# Reading a nanobody interface, one edit at a time

The target is a transcription elongation factor GreA/GreB C-terminal domain-containing protein from an unclassified bacterium; the sequence may be only one domain of it. The binder is a nanobody, a single antibody domain that reaches its target mainly through three loops, CDR1 to CDR3. Structures and outcomes alike are computed, not measured: a structure prediction model scores each interface, and every effect on binding is read from that.

Target: MERKFKMVDKSKVKSAFIKVLEKKREKLRKSVEKTREEAIGAPSSRQTWSDTSRYQSSRLADNIGSLLEETERILNNLRTLRLDRVGEVALGSLVKIEDRLNRDVKYYLVVSIGGGESILVNGQEITMMSVVAPLARALMGEKEGEVINLGDNSFQILEIF

Starting design: QVQLVESGGGLVQAGGSLRLSCAASGSISSFQTVGWYRQAPGKQRELVAAIEWDGDINYADSVKGRFTLSRDNAKNTVYLQMNSLKPEDTAVYYCNVYEFKQYWGQGTQVTVSS

Folding the sequences together gives this model.
Amino acid sequence: MERKFKMVDKSKVKSAFIKVLEKKREKLRKSVEKTREEAIGAPSSRQTWSDTSRYQSSRLADNIGSLLEETERILNNLRTLRLDRVGEVALGSLVKIEDRLNRDVKYYLVVSIGGGESILVNGQEITMMSVVAPLARALMGEKEGEVINLGDNSFQILEIF
Amino acid sequence: QVQLVESGGGLVQAGGSLRLSCAASGSISSFQTVGWYRQAPGKQRELVAAIEWDGDINYADSVKGRFTLSRDNAKNTVYLQMNSLKPEDTAVYYCNVYEFKQYWGQGTQVTVSS
């Protein structure tokens, strides 16, 4: 028997994403600290190879730092995301979508940024989909039952929660 | 990769009990969810019980009060205590972990005779 989602369930979904992203943020924070310590730790009097190694570690720390900043932006936007039900696909909608080519059914939480993260809540996998994603652009403003074409594929909106 | 090894299935009379075990590779406490699903012949796989992302345990309505999910973090093992078993509990039971995606064990058969 498939579990039905309600307004309370959307709040639980939002909270689950926040917790997963907070864990990701903490992992990234620790990785930045470790990588920056490695970039600083070698004495500057070492050979060119030592300088190259420090440069490569500094570049890695900057890249991980950028991922950390992105994760923080996603968290901030998610914390302020309004979940009001509006009868059409919008920011904050939880949508049940059927891929009509292969009959896969997927659940998406429509967000401003942060596409691609997934969680499992009550046995149901749910994925964040940013408003800039092609599927999200095709879905915005559409209602339950609508069939949306995207390239050679079509998708049906089964439910909007 | 997560590897899952199930044990404890078997044949039992209605009203009886079984305890399923699932040993996981890696730290069981770090997974987003961990639990059990089951699949009866001709039916879709369904959630039985899971420790959810927030640490709460979610039970299917059909097993509430009869099944208890627990874990032993030191052994990286999760248990499903199944009491007051009914013929409709007959199924293959699968250990499941979610971390980036779902991971499944091979399954263990539980058969409840009337």

Residues are numbered sequentially along each chain. The starting nanobody sits across a lysine-rich helix and a neighboring strand and loop of the target. In CDR2, Trp53 lies on the helix against Lys12, Ser15, Ala16 and Lys19, while Glu52 and Asn58 hydrogen-bond to Asn122 in the loop. In CDR1, Gln32 touches Val20 and Ile119 and hydrogen-bonds to the backbone of Leu120, which Thr33 also contacts. In CDR3, Tyr98 covers Ser118, Ile119 and Leu120 and hydrogen-bonds to Glu125.

Each design below edits the current lead, which at first is this starting design.

## Glycine 55 to aspartate

Q: Gly55, in CDR2, has no steady contact with the target. What happens when it gains a negative charge?

A: Predicted affinity hardly moves, and the current lead stays. Asp55 finds no steady contact either, which fits a position that looks outside the interface.

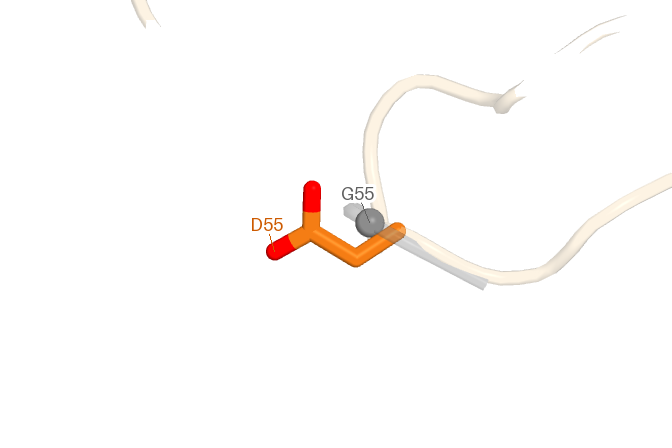
Glycine 55 to aspartate, old side chain gray and new one orange, with no target residue (blue) close enough to be drawn. The close-ups each come from a single predicted structure, whose polar contacts are dashed; some don't hold up in repeat predictions, and the text doesn't count them.

## Glutamine 102 to isoleucine

Q: Gln102, in CDR3, only grazes the target's Leu120. Does a greasy side chain suit this spot?

A: This is a poorer predicted binder, so the lead is kept. The model reaches no trustworthy placement for Ile102, and the slight contact made by Gln102 doesn't explain the loss.

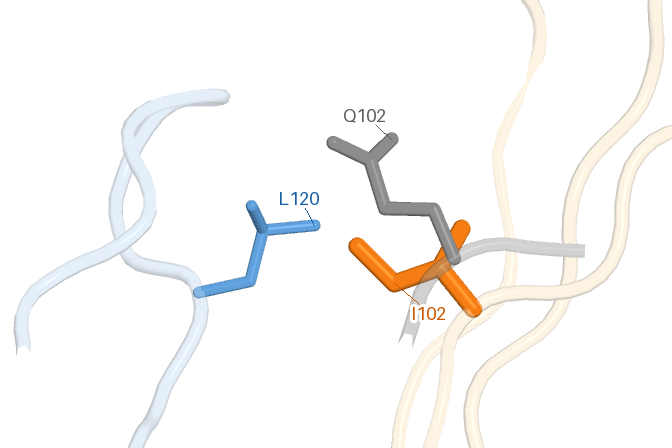
Glutamine 102 to isoleucine, laid onto the earlier design's pose, with the target's Leu120.

## Tryptophan 53 to arginine

Q: Trp53 rests on the target's Lys12, Ser15, Ala16 and Lys19. Can arginine take over?

A: The edit is predicted to impair binding, and the lead doesn't change. Its pose is too uncertain to read new contacts. A likely reason is charge: arginine is positive, like the two lysines that tryptophan covers.

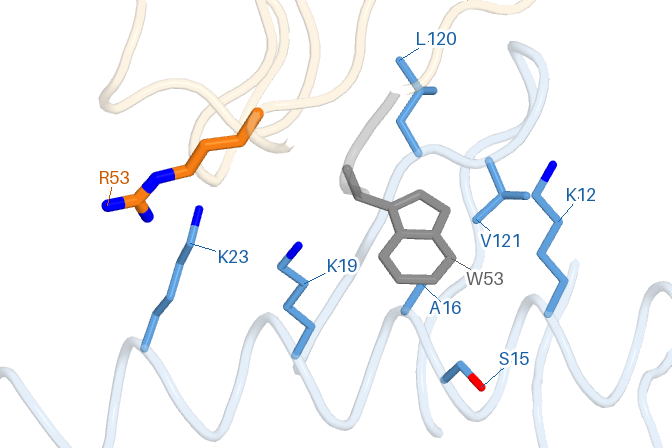
Tryptophan 53 to arginine, laid onto the earlier design's pose, with the target's Lys12, Ser15, Ala16, Lys19, Lys23, Leu120 and Val121.

## Tryptophan 53 to leucine

Q: The same tryptophan, with the same helix contacts, now becomes leucine, which is smaller but still hydrophobic. How much does the size matter?

A: Little, by the score: the two designs are on a par, and Trp53 stays in the lead. Leu53 touches Ala16, Lys19 and Val20. Elsewhere, Gln32 hydrogen-bonds to the backbone of Ser118 and Gln102 settles on Leu120. Keeping a hydrophobic side chain here may be what preserves the score.

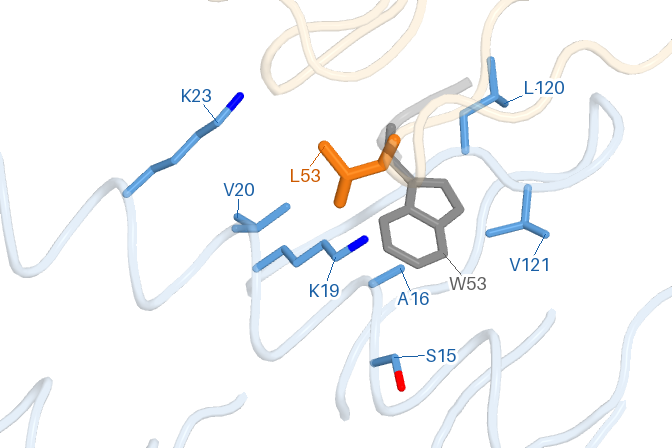
Tryptophan 53 to leucine, with the target's Ser15, Ala16, Lys19, Val20, Lys23, Leu120 and Val121.

## Aspartate 54 to asparagine

Q: Asp54, in CDR2, lightly brushes the target's Lys19. Is its negative charge needed?

A: Not noticeably in this design, whose predicted binding matches that of the lead, which remains in place. Asn54 brushes Lys19 just as lightly, so the charge probably had little to act on.

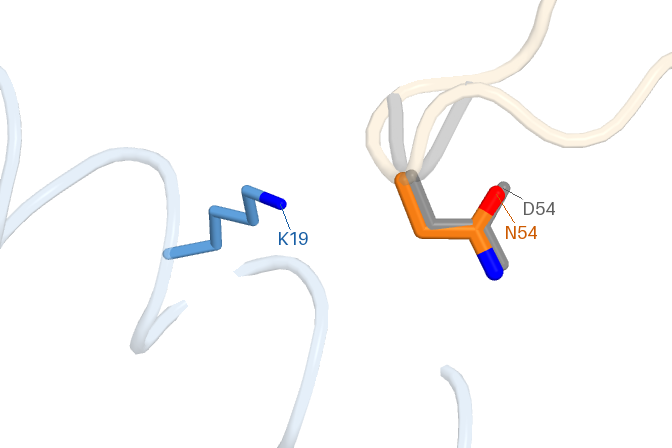
Aspartate 54 to asparagine, with the target's Lys19.

## Tyrosine 98 to arginine

Q: Tyr98, in CDR3, covers Ser118, Ile119 and Leu120 of the target and hydrogen-bonds to Glu125. What if this aromatic residue becomes a positively charged one?

A: The edit is predicted to stabilize the complex by a large margin, and Arg98 is carried forward in a new lead. It forms a salt bridge with Glu125, hydrogen-bonds to Ser118 and still touches Ile119. Nearby, the binder's Leu47 now meets Leu120 and Gly123, and Glu52 reaches Leu120, although the hydrogen bonds from Gln32 and Asn58 disappear. Pairing opposite charges at Glu125 is the likely main gain.

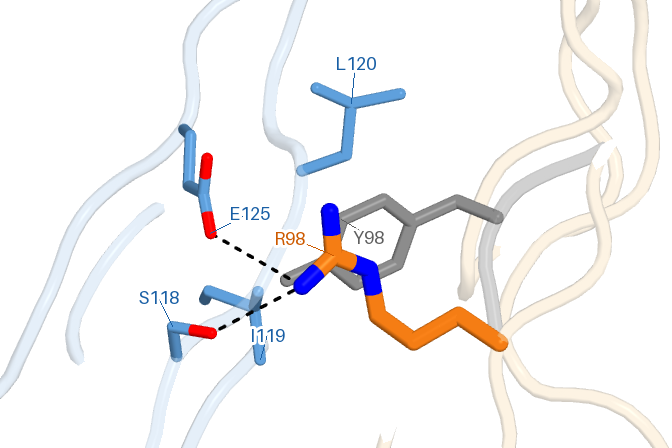
Tyrosine 98 to arginine, with the target's Ser118, Ile119, Leu120 and Glu125.

## Glutamate 52 to leucine, aspartate 54 to serine, tyrosine 59 to serine, phenylalanine 100 to leucine

Q: In the current lead, Glu52 lies against Leu120, Val121 and Asn122 and hydrogen-bonds to the backbone of Asn122 and Gly123. Asp54 now forms a salt bridge with Lys12, Phe100 touches Lys24, and Tyr59 has no steady contact. Can all four change together?

A: Predicted affinity falls steeply, and the lead stands. No reliable pose emerges. Losing two negative charges beside a lysine-rich surface may contribute, but this design can't separate the four edits.

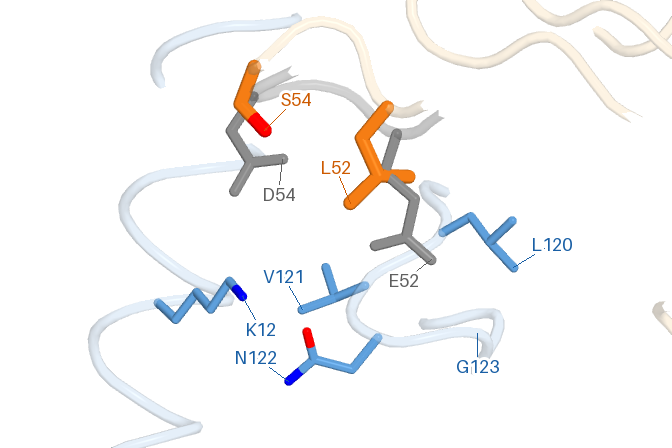
Glutamate 52 to leucine and aspartate 54 to serine, laid onto the earlier design's pose, with the target's Lys12, Leu120, Val121, Asn122 and Gly123.

## Glutamine 32 to leucine, tryptophan 53 to phenylalanine, asparagine 58 to phenylalanine, phenylalanine 100 to glycine

Q: Gln32 touches Val20 and Ile119, Trp53 covers its usual helix residues, Asn58 touches Asn122, and Phe100 touches Lys24. Three positions become or stay hydrophobic, while the fourth loses its side chain. Where does that lead?

A: To a better predicted binder, and all four edits enter the new lead. Leu32 lies against Lys19, Val20 and Lys23, Phe53 keeps all four helix contacts, and Phe58 touches Asn122 and Gly123. Gly100 only grazes the target, and Asp56 gains a salt bridge with Lys12. Added hydrophobic contact is a plausible reason, though no single edit can claim the gain.

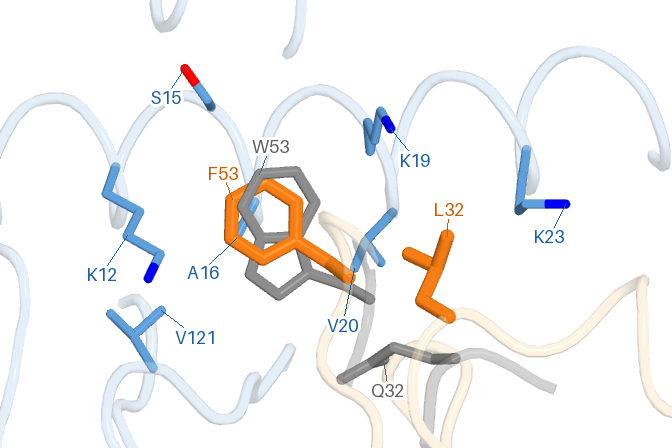
Tryptophan 53 to phenylalanine and glutamine 32 to leucine, with the target's Lys12, Ser15, Ala16, Lys19, Val20, Lys23 and Val121.

## Serine 30 to glutamate

Q: Ser30, in CDR1, hydrogen-bonds to the target's Lys23 through its own backbone. Does an acidic side chain add anything?

A: The score barely registers it, and Ser30 stays in the lead. Glu30 makes the same backbone hydrogen bond and no salt bridge, so the new charge appears to go unused.

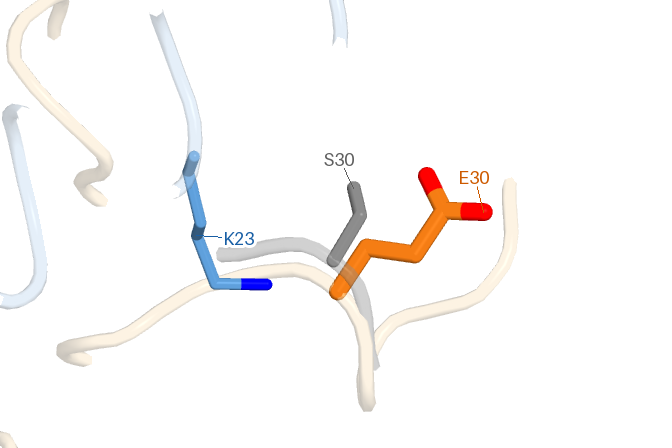
Serine 30 to glutamate, with the target's Lys23.

## Serine 30 to lysine, glutamate 52 to lysine, phenylalanine 53 to threonine, glutamate 99 to aspartate

Q: Ser30 holds Lys23 through its backbone, and Glu52 touches Val121 and hydrogen-bonds to the backbone of Asn122 and Gly123. Phe53 covers the helix, and Glu99 forms a salt bridge with Lys27. What do these four edits do together?

A: They are predicted to destabilize the complex severely, so none is kept. The pose is not dependable. Two new lysines facing a lysine-rich target could well repel it, but the edits' shares remain unknown.

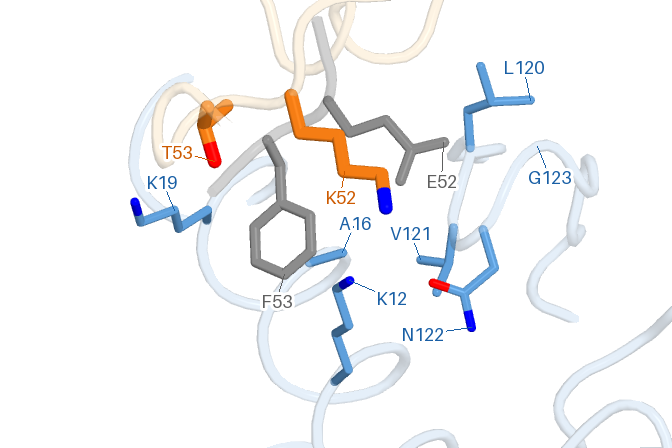
Phenylalanine 53 to threonine and glutamate 52 to lysine, laid onto the earlier design's pose, with the target's Lys12, Ala16, Lys19, Leu120, Val121, Asn122 and Gly123.

## Leucine 32 to aspartate, glutamate 52 to asparagine, phenylalanine 53 to tryptophan, arginine 98 to tyrosine

Q: Leu32 touches Lys19, Val20 and Lys23, while Glu52 and Phe53 keep the contacts just described. Arg98 pairs with Glu125 and also meets Ser118 and Ile119. Can a different set of contacts replace these?

A: Far inferior by the score, this design leaves the lead untouched. Yet it has many contacts: Asp32 forms a salt bridge with Lys23, Asn52 hydrogen-bonds to Asn122, Trp53 touches Lys12 and Ala16, and Tyr98 hydrogen-bonds to Glu125. The lost salt bridge at Glu125 is a likely contributor, since the opposite edit at position 98 helped by itself.

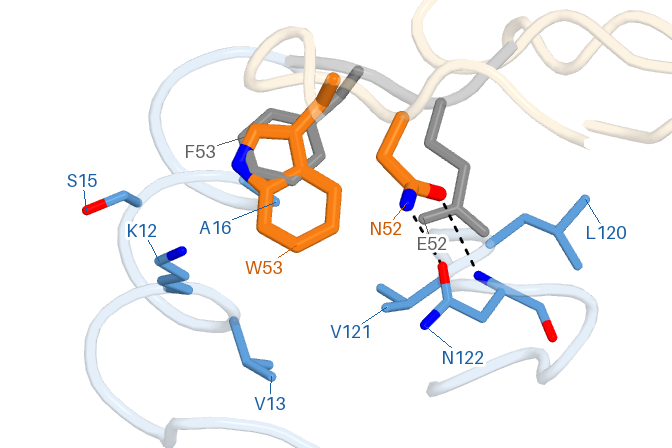
Phenylalanine 53 to tryptophan and glutamate 52 to asparagine, with the target's Lys12, Val13, Ser15, Ala16, Leu120, Val121 and Asn122.

## Glutamate 52 to proline

Q: Glu52 now changes alone, from its contact with Val121 and its hydrogen bonds to the backbone of Asn122 and Gly123. How much rests on it?

A: A great deal, it seems: predicted binding drops sharply, and Glu52 stays. No clear pose is found for Pro52, whose side chain is uncharged and can't form those hydrogen bonds.

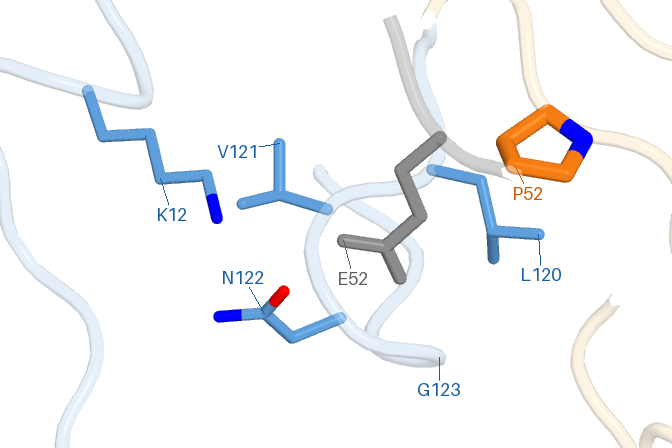
Glutamate 52 to proline, with the target's Lys12, Leu120, Val121, Asn122 and Gly123.

## Glutamine 102 to arginine

Q: In the current lead, Gln102 just grazes Glu125. What does a positive charge do here?

A: It is predicted to improve binding, and Arg102 joins the new lead. Its own contact with Glu125 stays slight, though opposite charges nearby may help. Elsewhere, Leu32 reaches Ile119, Phe53 gains a backbone hydrogen bond to Lys19, and Arg98 hydrogen-bonds to the backbone of Ser118.

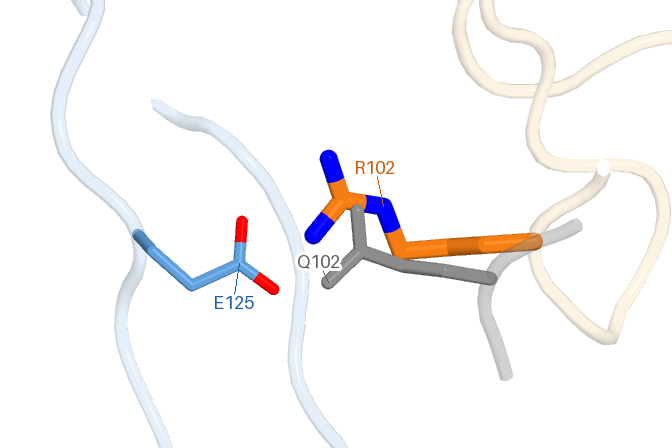
Glutamine 102 to arginine, with the target's Glu125.

## Threonine 33 to phenylalanine, aspartate 54 to glutamine, phenylalanine 58 to glutamine, glycine 100 to glutamine

Q: Thr33 touches Leu120, Asp54 forms a salt bridge with Lys12, Phe58 lies against Arg3, Asn122 and Gly123, and Gly100 grazes Lys27. Does the interface survive all four edits?

A: Not by this prediction, which puts the design far below the lead, and the lead holds. The placement is unreliable. Losing the charge at 54 and the aromatic ring at 58 may both matter, but the edits can't be told apart.

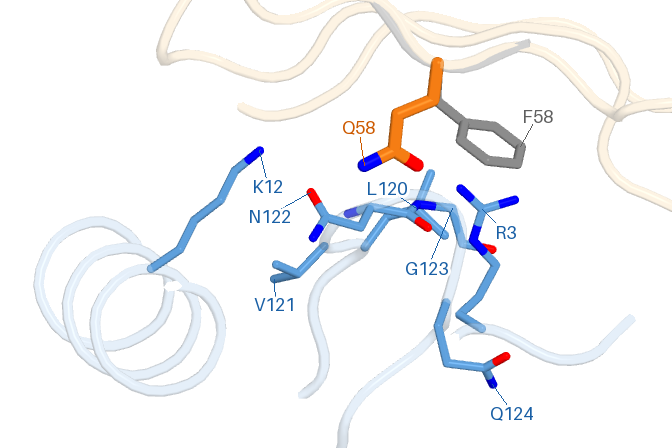
Phenylalanine 58 to glutamine, laid onto the earlier design's pose, with the target's Arg3, Lys12, Leu120, Val121, Asn122, Gly123 and Gln124.

## Phenylalanine 58 to tryptophan

Q: Phe58 touches Arg3, Asn122 and Gly123. Is a larger aromatic residue any different?

A: Hardly: predicted affinity is about level, and Phe58 remains. Trp58 gives up Arg3 but keeps Asn122 and Gly123, adding a hydrogen bond to the backbone of Asn122. One aromatic side chain seems to stand in for the other.

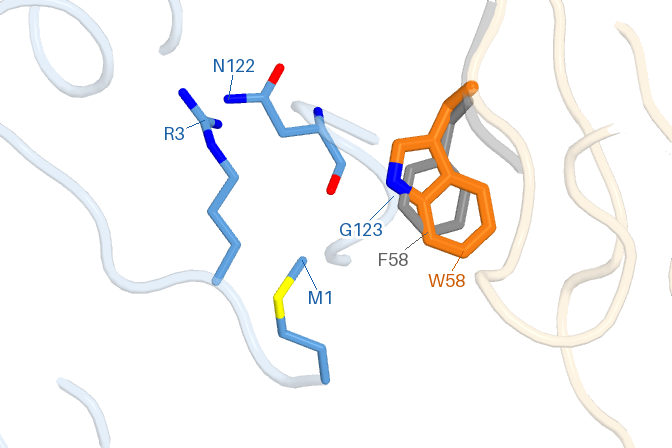
Phenylalanine 58 to tryptophan, with the target's Met1, Arg3, Asn122 and Gly123.

## The final design

The overall best is the lead that gained Arg102. It also carries Leu32, Phe53, Phe58, Arg98 and Gly100, and it is a far better predicted binder than the starting design.

Final design: QVQLVESGGGLVQAGGSLRLSCAASGSISSFLTVGWYRQAPGKQRELVAAIEFDGDIFYADSVKGRFTLSRDNAKNTVYLQMNSLKPEDTAVYYCNVREGKRYWGQGTQVTVSS

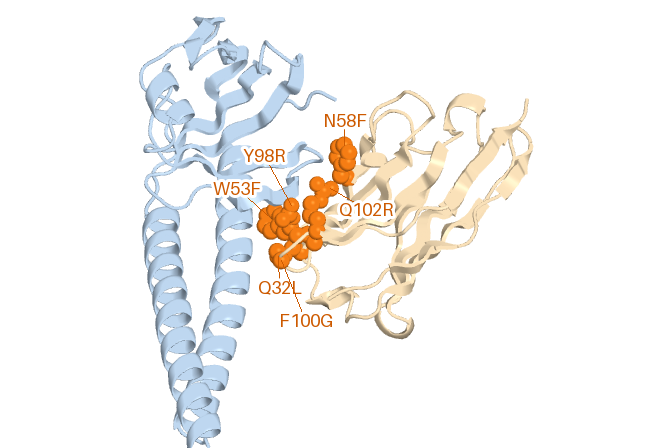
The whole final complex, target pale blue and binder pale orange, with the side chains that differ from the start as orange spheres.

## What this target wants from a binder

The predictions favor matching charge to each part of the surface. Near Glu125 they favor a positive side chain: arginine at 98 brings a large gain by itself, and arginine at 102 a further one, while isoleucine at 102 does worse.

Facing the lysine-rich helix and the nearby loop, they favor acids. Glu52 is the clearest case, because proline alone costs a great deal there; leucine, lysine and asparagine appear only in losing groups. Asp54 and Asp56 pair with Lys12 in the final model, and Glu99 pairs with Lys27. Support for Asp54 is weaker, since asparagine is neutral in the starting design, where that salt bridge is absent.

Against the helix, position 53 favors a hydrophobic side chain. Tryptophan and leucine score alike, phenylalanine arrives in a winning group, and arginine alone is poorer. Position 58 accepts phenylalanine or tryptophan, and leucine at 32 fits the same pattern, though both 32 and 58 first improved in company.

What to avoid, on these predictions, is positive charge against the lysines and the loss of Glu52 or Arg98. Changes at 30 and 55 that add only an unused acid offer little. Whether any of these designs really binds is still unknown.